Researcher: The target is the bacterial E2 family protein E: MEYLNAKAPGHQVTTEGGVICVLVPSYPLPKGFDREDCDLLVRLAPGYPDVPPDMWWFDPPVRRIDGVVIPATESREGHLGRQWQRWSRHFTAGQWRSGIDSLQSYFALIRNELLKAAPGAS

The starting minibinder is: QEAMEKAAEEFAKKYKGDYPALLRHGLAWMDDNDFTEEQLDEFTRRFMKEAKEGGEKKAIAAFPDIVLELYEERKRQ

This is the structural model for those sequences.
Amino acid sequence: MEYLNAKAPGHQVTTEGGVICVLVPSYPLPKGFDREDCDLLVRLAPGYPDVPPDMWWFDPPVRRIDGVVIPATESREGHLGRQWQRWSRHFTAGQWRSGIDSLQSYFALIRNELLKAAPGAS
Amino acid sequence: QEAMEKAAEEFAKKYKGDYPALLRHGLAWMDDNDFTEEQLDEFTRRFMKEAKEGGEKKAIAAFPDIVLELYEERKRQ
Repeated sequence: MEYLNAKAPGHQVTTEGGVICVLVPSYPLPKGFDREDCDLLVRLAPGYPDVPPDMWWFDPPVRRIDGVVIPATESREGHLGRQWQRWSRHFTAGQWRSGIDSLQSYFALIRNELLKAAPGAS
Repeated sequence: QEAMEKAAEEFAKKYKGDYPALLRHGLAWMDDNDFTEEQLDEFTRRFMKEAKEGGEKKAIAAFPDIVLELYEERKRQ
């Protein structure tokens, strides 16, 4: 929580169906997408941090400015009374290290995936 | 700047052989050391480029140099 207070001061934490929901309003996007910002949702299962997060959600949907489809972002899900674009990225075995990985490192992963998805990265 | 380089070298040792971990934890570490969001994005681009061009082992070895480059670039401003 200290990380969120320092780096995302407008964040909101709530519970829905036994899952901790972390909402970051107006999360800034890197260049190459059709928006400058959007709301970011991360959901933490009851087994967190032993159970890694492996998805995050944007509302409105994030799309590349050049129209190329971003893999594993076609799903839409209802959370907190809103409709969200889901991004799915799964850790391979041993990749997430309980007690070492945290929300901070997960947000770093989210940023890395945005930069990887941007035009010209591949 | 000698202190920053030494700190980055010591940090990278924790993740040798684990490129994805160094990438995400290195960013978290740089964030904690007052690198700007711009510097974090640029680090990611350079680090991923090293891995693509020279392989993950080479990128890991380059971690302290990339961190120091970004640190020094901001000081000149």

Modeller: Every structure and binding outcome here is a prediction from a modelled interface, not a measurement.

Researcher: What does D31E do, in the binder's second helix?

Modeller: It is predicted to stabilize the complex, and the variant becomes the parent sequence, on which further mutations are made. Glu31 keeps the aspartate's salt bridge to target Lys7, and its extra methylene apparently lets it also reach the target's Tyr3 for packing and Gln104 for a hydrogen bond.

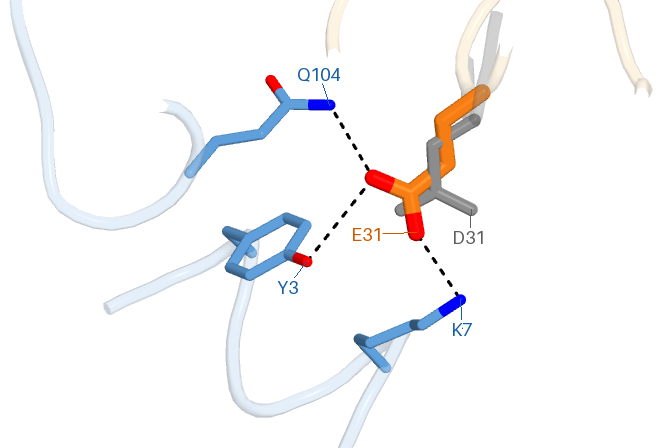
D31E is shown with the old side chain gray, the new one orange, and target Tyr3, Lys7 and Gln104 blue. Dashes in these pictures mark polar contacts in a single prediction; some don't hold up in repeat predictions, and the text doesn't count them.

Researcher: How about D18T/L23S/D41T?

Modeller: These are predicted to destabilize the complex greatly and are dropped. In the parent sequence, Leu23 rests against target Asn112, while Asp41 pairs with target Arg111 and touches Leu115. The variant has no reliable pose, so losing that packing and charge pairing is only a plausible cause.

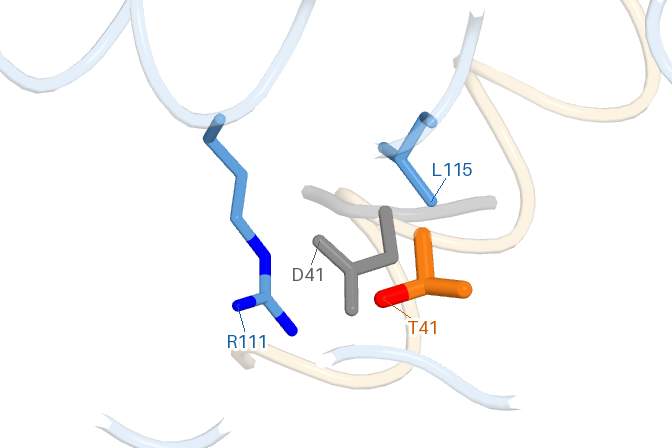
D41T is overlaid on the parent sequence's pose, beside target Arg111 and Leu115.

Researcher: What happens with Y15E/H25Q/A28V/E37D?

Modeller: Together they are predicted to stabilize the complex, and all are kept. Binder Glu15 gains a salt bridge to target Arg97, and Val28 lies against target Gln104 and Ser105. Binder Gln25 and Asp37 preserve the links to target Asp101 and Lys7, respectively. The added charge pair and packing may both help, but neither is isolated.

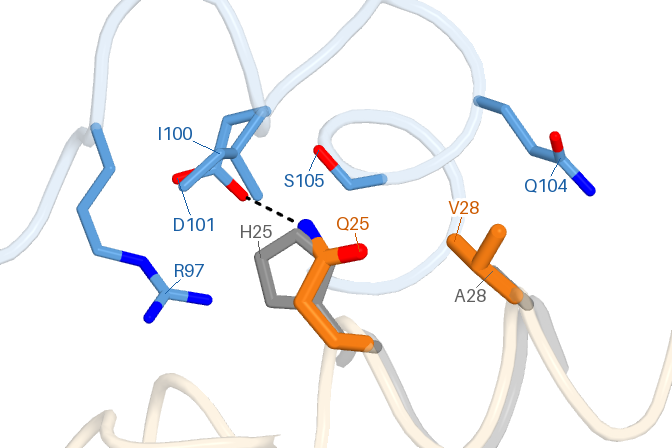
H25Q/A28V appears with target Arg97, Ile100, Asp101, Gln104 and Ser105.

Researcher: And M48S, in the third helix?

Modeller: It is predicted to destabilize the complex, so methionine stays. Binder Met48 lies against target Asn112 and Lys116, whereas serine seems too short to reach either.

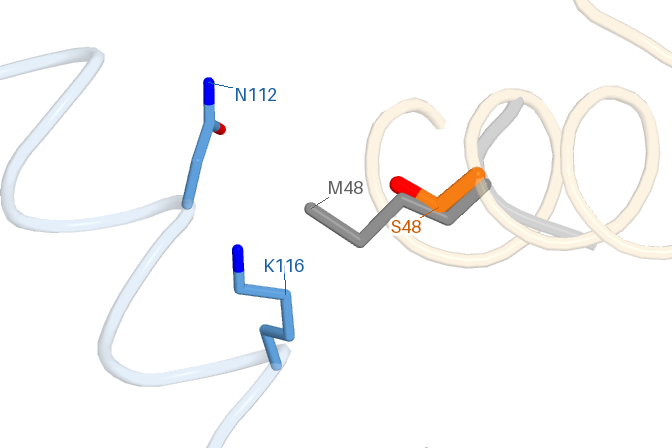
M48S is drawn beside target Asn112 and Lys116.

Researcher: How does R24E/E31W/D32N/D37L fare?

Modeller: The set is rejected, as it is predicted to destabilize the complex severely. No dependable pose emerges. The mutations remove the charges that pair binder Arg24 with target Asp101, and binder Glu31 and Asp37 with target Lys7. The new Glu24 might also repel Asp101.

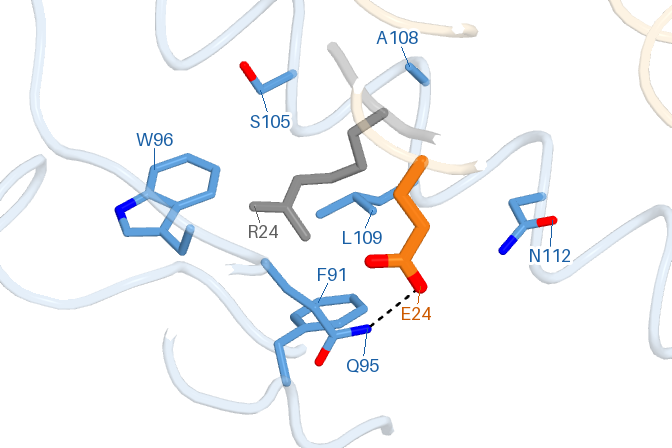
R24E is shown with target residues including Phe91, Gln95, Ser105 and Leu109.

Researcher: What about L23N/Q25N/D41A/T44V?

Modeller: This too is predicted to destabilize the complex greatly, and the parent sequence stands. The pose is uncertain, but binder Ala41 cannot form a salt bridge with target Arg111, and Val44 lacks threonine's hydroxyl for bonding to target Asn112. Shortening binder Gln25 could also cost its bond to target Asp101.

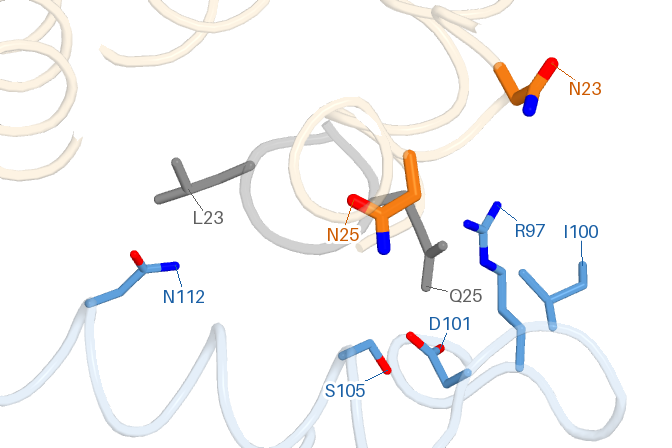
L23N/Q25N is overlaid on the parent sequence's pose, near target Arg97, Ile100, Asp101, Ser105 and Asn112.

Researcher: What comes of D34G/T36S/T44S/M48Q?

Modeller: The combination is predicted to stabilize the complex and is carried forward. Binder Ser44 gives up packing but keeps the hydrogen bond to target Asn112, and Gln48 bonds to that residue's backbone. Loop positions 34 and 36 make no lasting target contact, yet neighbouring Asp37 now engages target Arg111, perhaps because the loop adjusts.

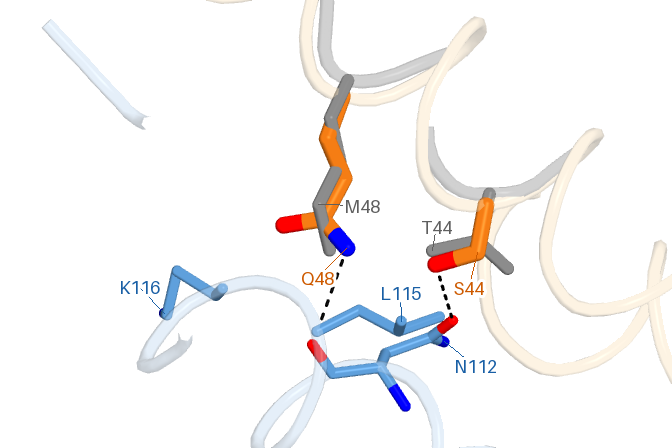
T44S/M48Q appears beside target Asn112, Leu115 and Lys116.

Researcher: And a round with E15Y/Q25A/D32E/F43L?

Modeller: It is predicted to destabilize the complex sharply and is discarded. The binder loses Glu15's salt bridge to target Arg97, Gln25's hydrogen bond to target Asp101 and Asp32's to target Gln104. These polar losses probably add up, while position 43 stays off the interface.

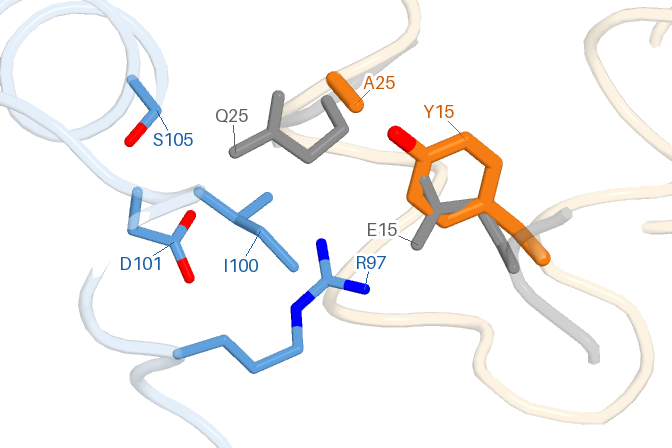
E15Y/Q25A is drawn with target Arg97, Ile100, Asp101 and Ser105.

Researcher: What does Q1S/F11L/E15F do?

Modeller: It is predicted to stabilize the complex, giving a new parent sequence. Binder Phe15 leans on target Arg97, while binder Asp18 takes over the salt bridge, and binder Arg24 no longer sits close to Arg97's positive charge. Having both an aromatic ring and an acid nearby may suit Arg97. Binder positions 1 and 11 form no stable contacts, though they could act indirectly.

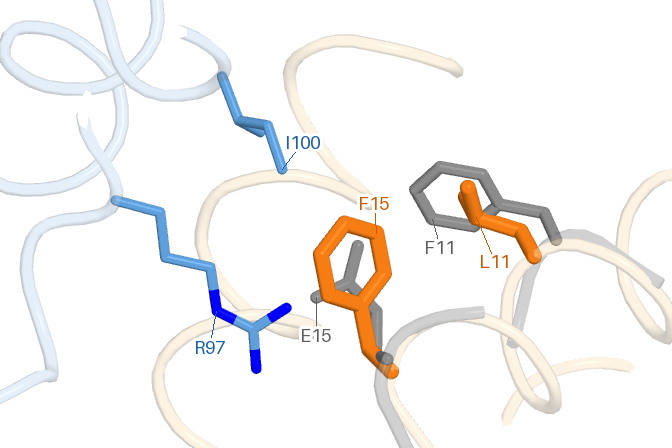
F11L/E15F is shown with target Arg97 and Ile100.

Researcher: How about W29L/Q39E/E69K?

Modeller: These are predicted to leave stability essentially unchanged, and are not adopted. None of these binder positions engages the target before or after, which may be why even a charge reversal is tolerated.

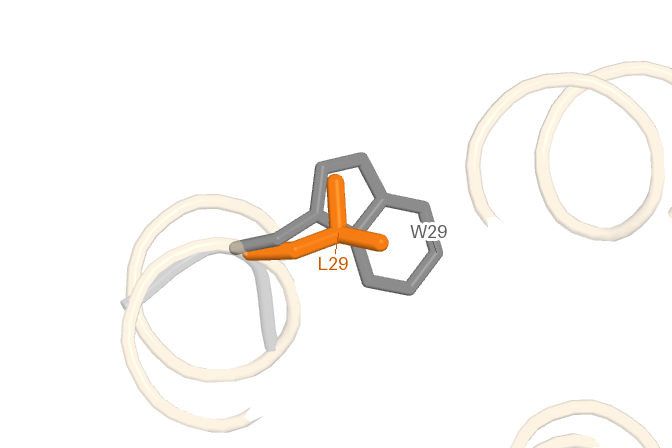
W29L is shown, with no target residue near enough to draw.

Researcher: What follows from D18N/A21T/R24A?

Modeller: They are predicted to destabilize the complex greatly, so none is kept. Binder Arg24 pairs with target Asp101, bonds to the backbone of Gln95, and lies against Phe91 and Leu109. Alanine retains only the Leu109 contact. Binder Asn18 also forfeits the salt bridge to target Arg97, so the blame may be shared.

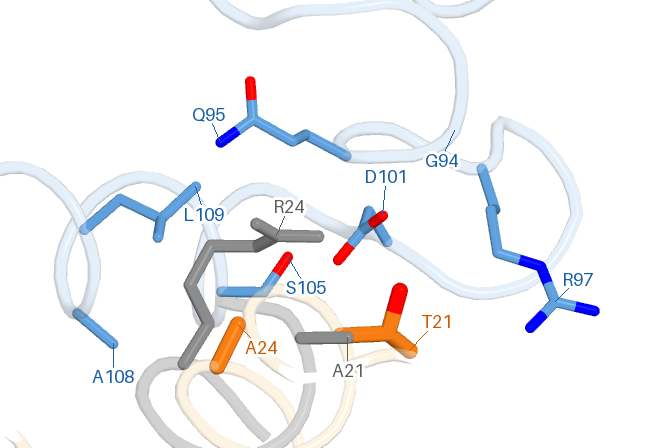
A21T/R24A appears with target residues including Gly94, Gln95, Arg97, Asp101 and Leu109.

Researcher: And Q25H/V28L/Q48M?

Modeller: This set is predicted to destabilize the complex strongly and is set aside. Binder His25 and Leu28 touch more of the target, but Glu31 and Asp32 lose their hydrogen bonds to target Gln104, possibly displaced by the bulkier leucine. Binder Met48 trades the bond to target Asn112 for packing against Lys116.

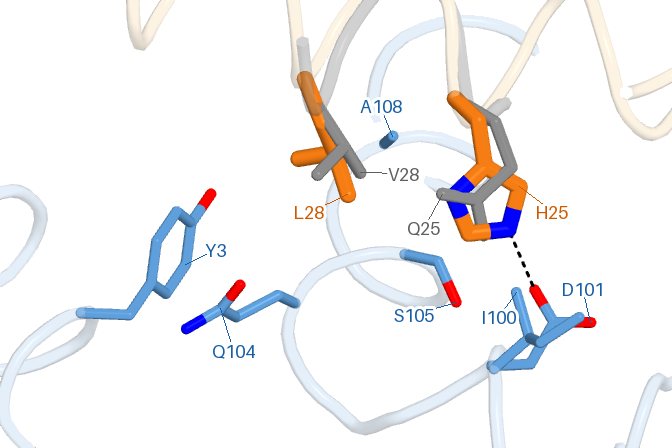
Q25H/V28L is drawn with target Tyr3, Ile100, Asp101, Gln104, Ser105 and Ala108.

Researcher: What about R24F/Q25K/E31K?

Modeller: The parent sequence stays, because these are predicted to destabilize the complex severely. The binder cannot be placed reliably. Its Phe24 has no charge to offer target Asp101, and its Lys31 would presumably repel target Lys7.

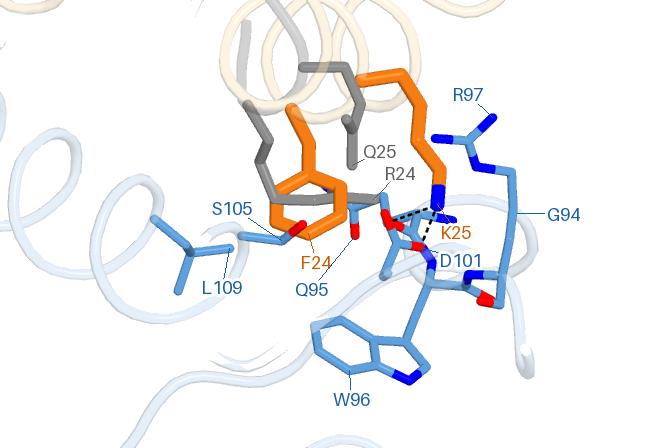
R24F/Q25K is shown with target residues including Gln95, Arg97, Asp101 and Leu109.

Researcher: How does E31D/L40F/K52S turn out?

Modeller: It is predicted to destabilize the complex and is dropped. The shorter binder Asp31 still reaches target Lys7 and Gln104 but misses Tyr3, consistent with the first round. Binder Phe40 adds contact with target Ala108, yet binder Asp37 loses its hold on target Arg111, perhaps crowded by the ring.

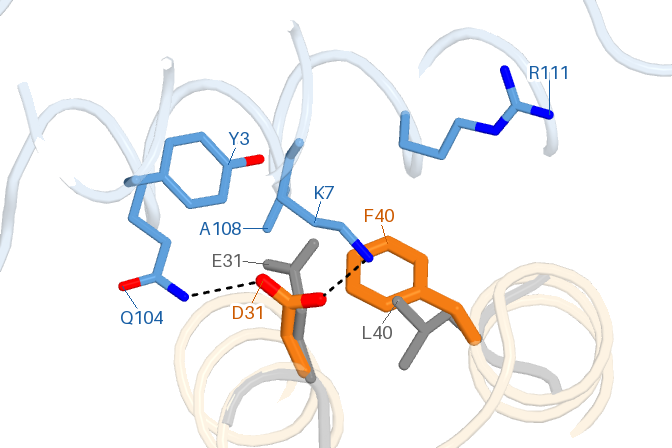
E31D/L40F appears with target Tyr3, Lys7, Gln104, Ala108 and Arg111.

Researcher: What happens with L27G/W29L/G54S?

Modeller: The three are predicted to stabilize the complex and join the parent sequence. The contacts do not explain this: binder Gly27 loses leucine's packing against target Ala108 and Arg111, and the other two positions have no persistent target contact.

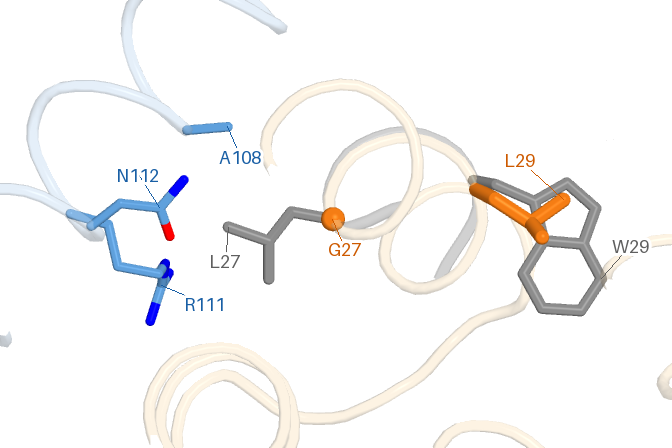
L27G/W29L is drawn with target Ala108, Arg111 and Asn112.

Researcher: And A21Y by itself?

Modeller: Tyrosine is predicted to destabilize the complex, so alanine remains. Binder Ala21 only grazes target Arg97, whereas Tyr21 presses against target Gln95, Arg97, Ile100 and Asp101, and hydrogen-bonds to Asp101. Covering those charged residues may cost more than the added contacts return.

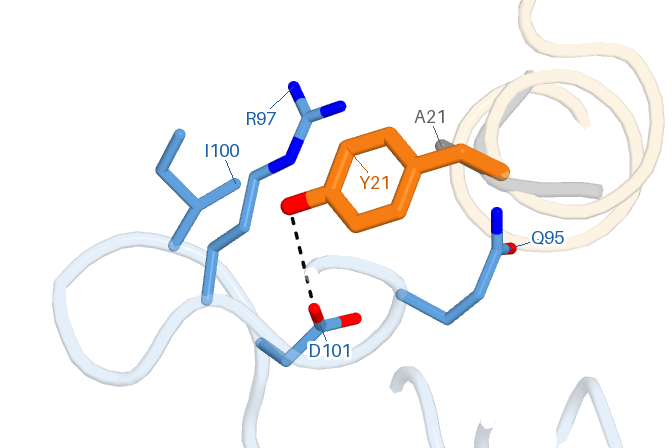
A21Y is shown beside target Gln95, Arg97, Ile100 and Asp101.

Researcher: What does S1Q/V28A/M30G do?

Modeller: It is predicted to destabilize the complex greatly and is rejected. Binder Ala28 loses valine's contact with target Ser105, and binder Asp37 and Leu40 let go of target Arg111. Another glycine so close to Gly27 may also loosen the binder's second helix.

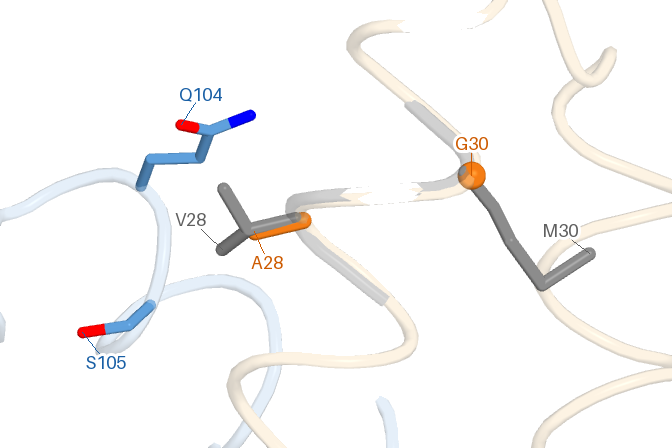
V28A/M30G appears with target Gln104 and Ser105.

Researcher: Which design is best overall?

Modeller: The one that takes up L27G/W29L/G54S. Its accumulated mutations are predicted to stabilize the complex greatly relative to the start, with a confidently modelled interface. Its sequence is: SEAMEKAAEELAKKFKGDYPALLRQGGVLMEDNGFSDEQLDEFSRRFQKEAKESGEKKAIAAFPDIVLELYEERKRQ

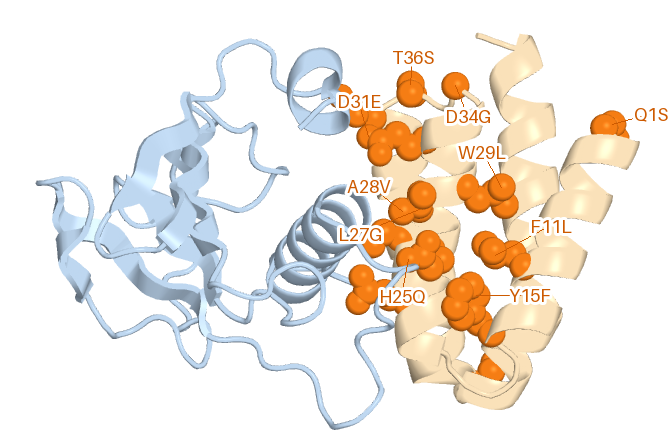
The whole final complex shows the target in pale blue and the binder in pale orange, with side chains that differ from the start as orange spheres.

Researcher: What does this target want from a binder?

Modeller: The predictions favor matched charges and hydrogen bonds, mainly from two helices. In the binder's second helix, they favor Arg24 and Gln25 facing target Asp101, a medium-sized Val28 against target Gln104 and Ser105, and Asp32 bonding to Gln104. Position 31 does best as glutamate, spanning target Tyr3, Lys7 and Gln104. That is the only gain traced to a single mutation.

In the third helix, they favor acids at 37 and 41 for target Arg111, with a small hydroxyl at 44 and a long amide at 48 for target Asn112. Binder Leu23 and Leu40 add packing, while Phe15 and Asp18 share target Arg97.

They disfavor removing or reversing the charges at binder positions 24, 31 and 41, though that evidence comes from combined mutations. Tyrosine at 21 and serine at 48 are each disfavored alone, and extra contact from a larger side chain does not ensure a better predicted complex.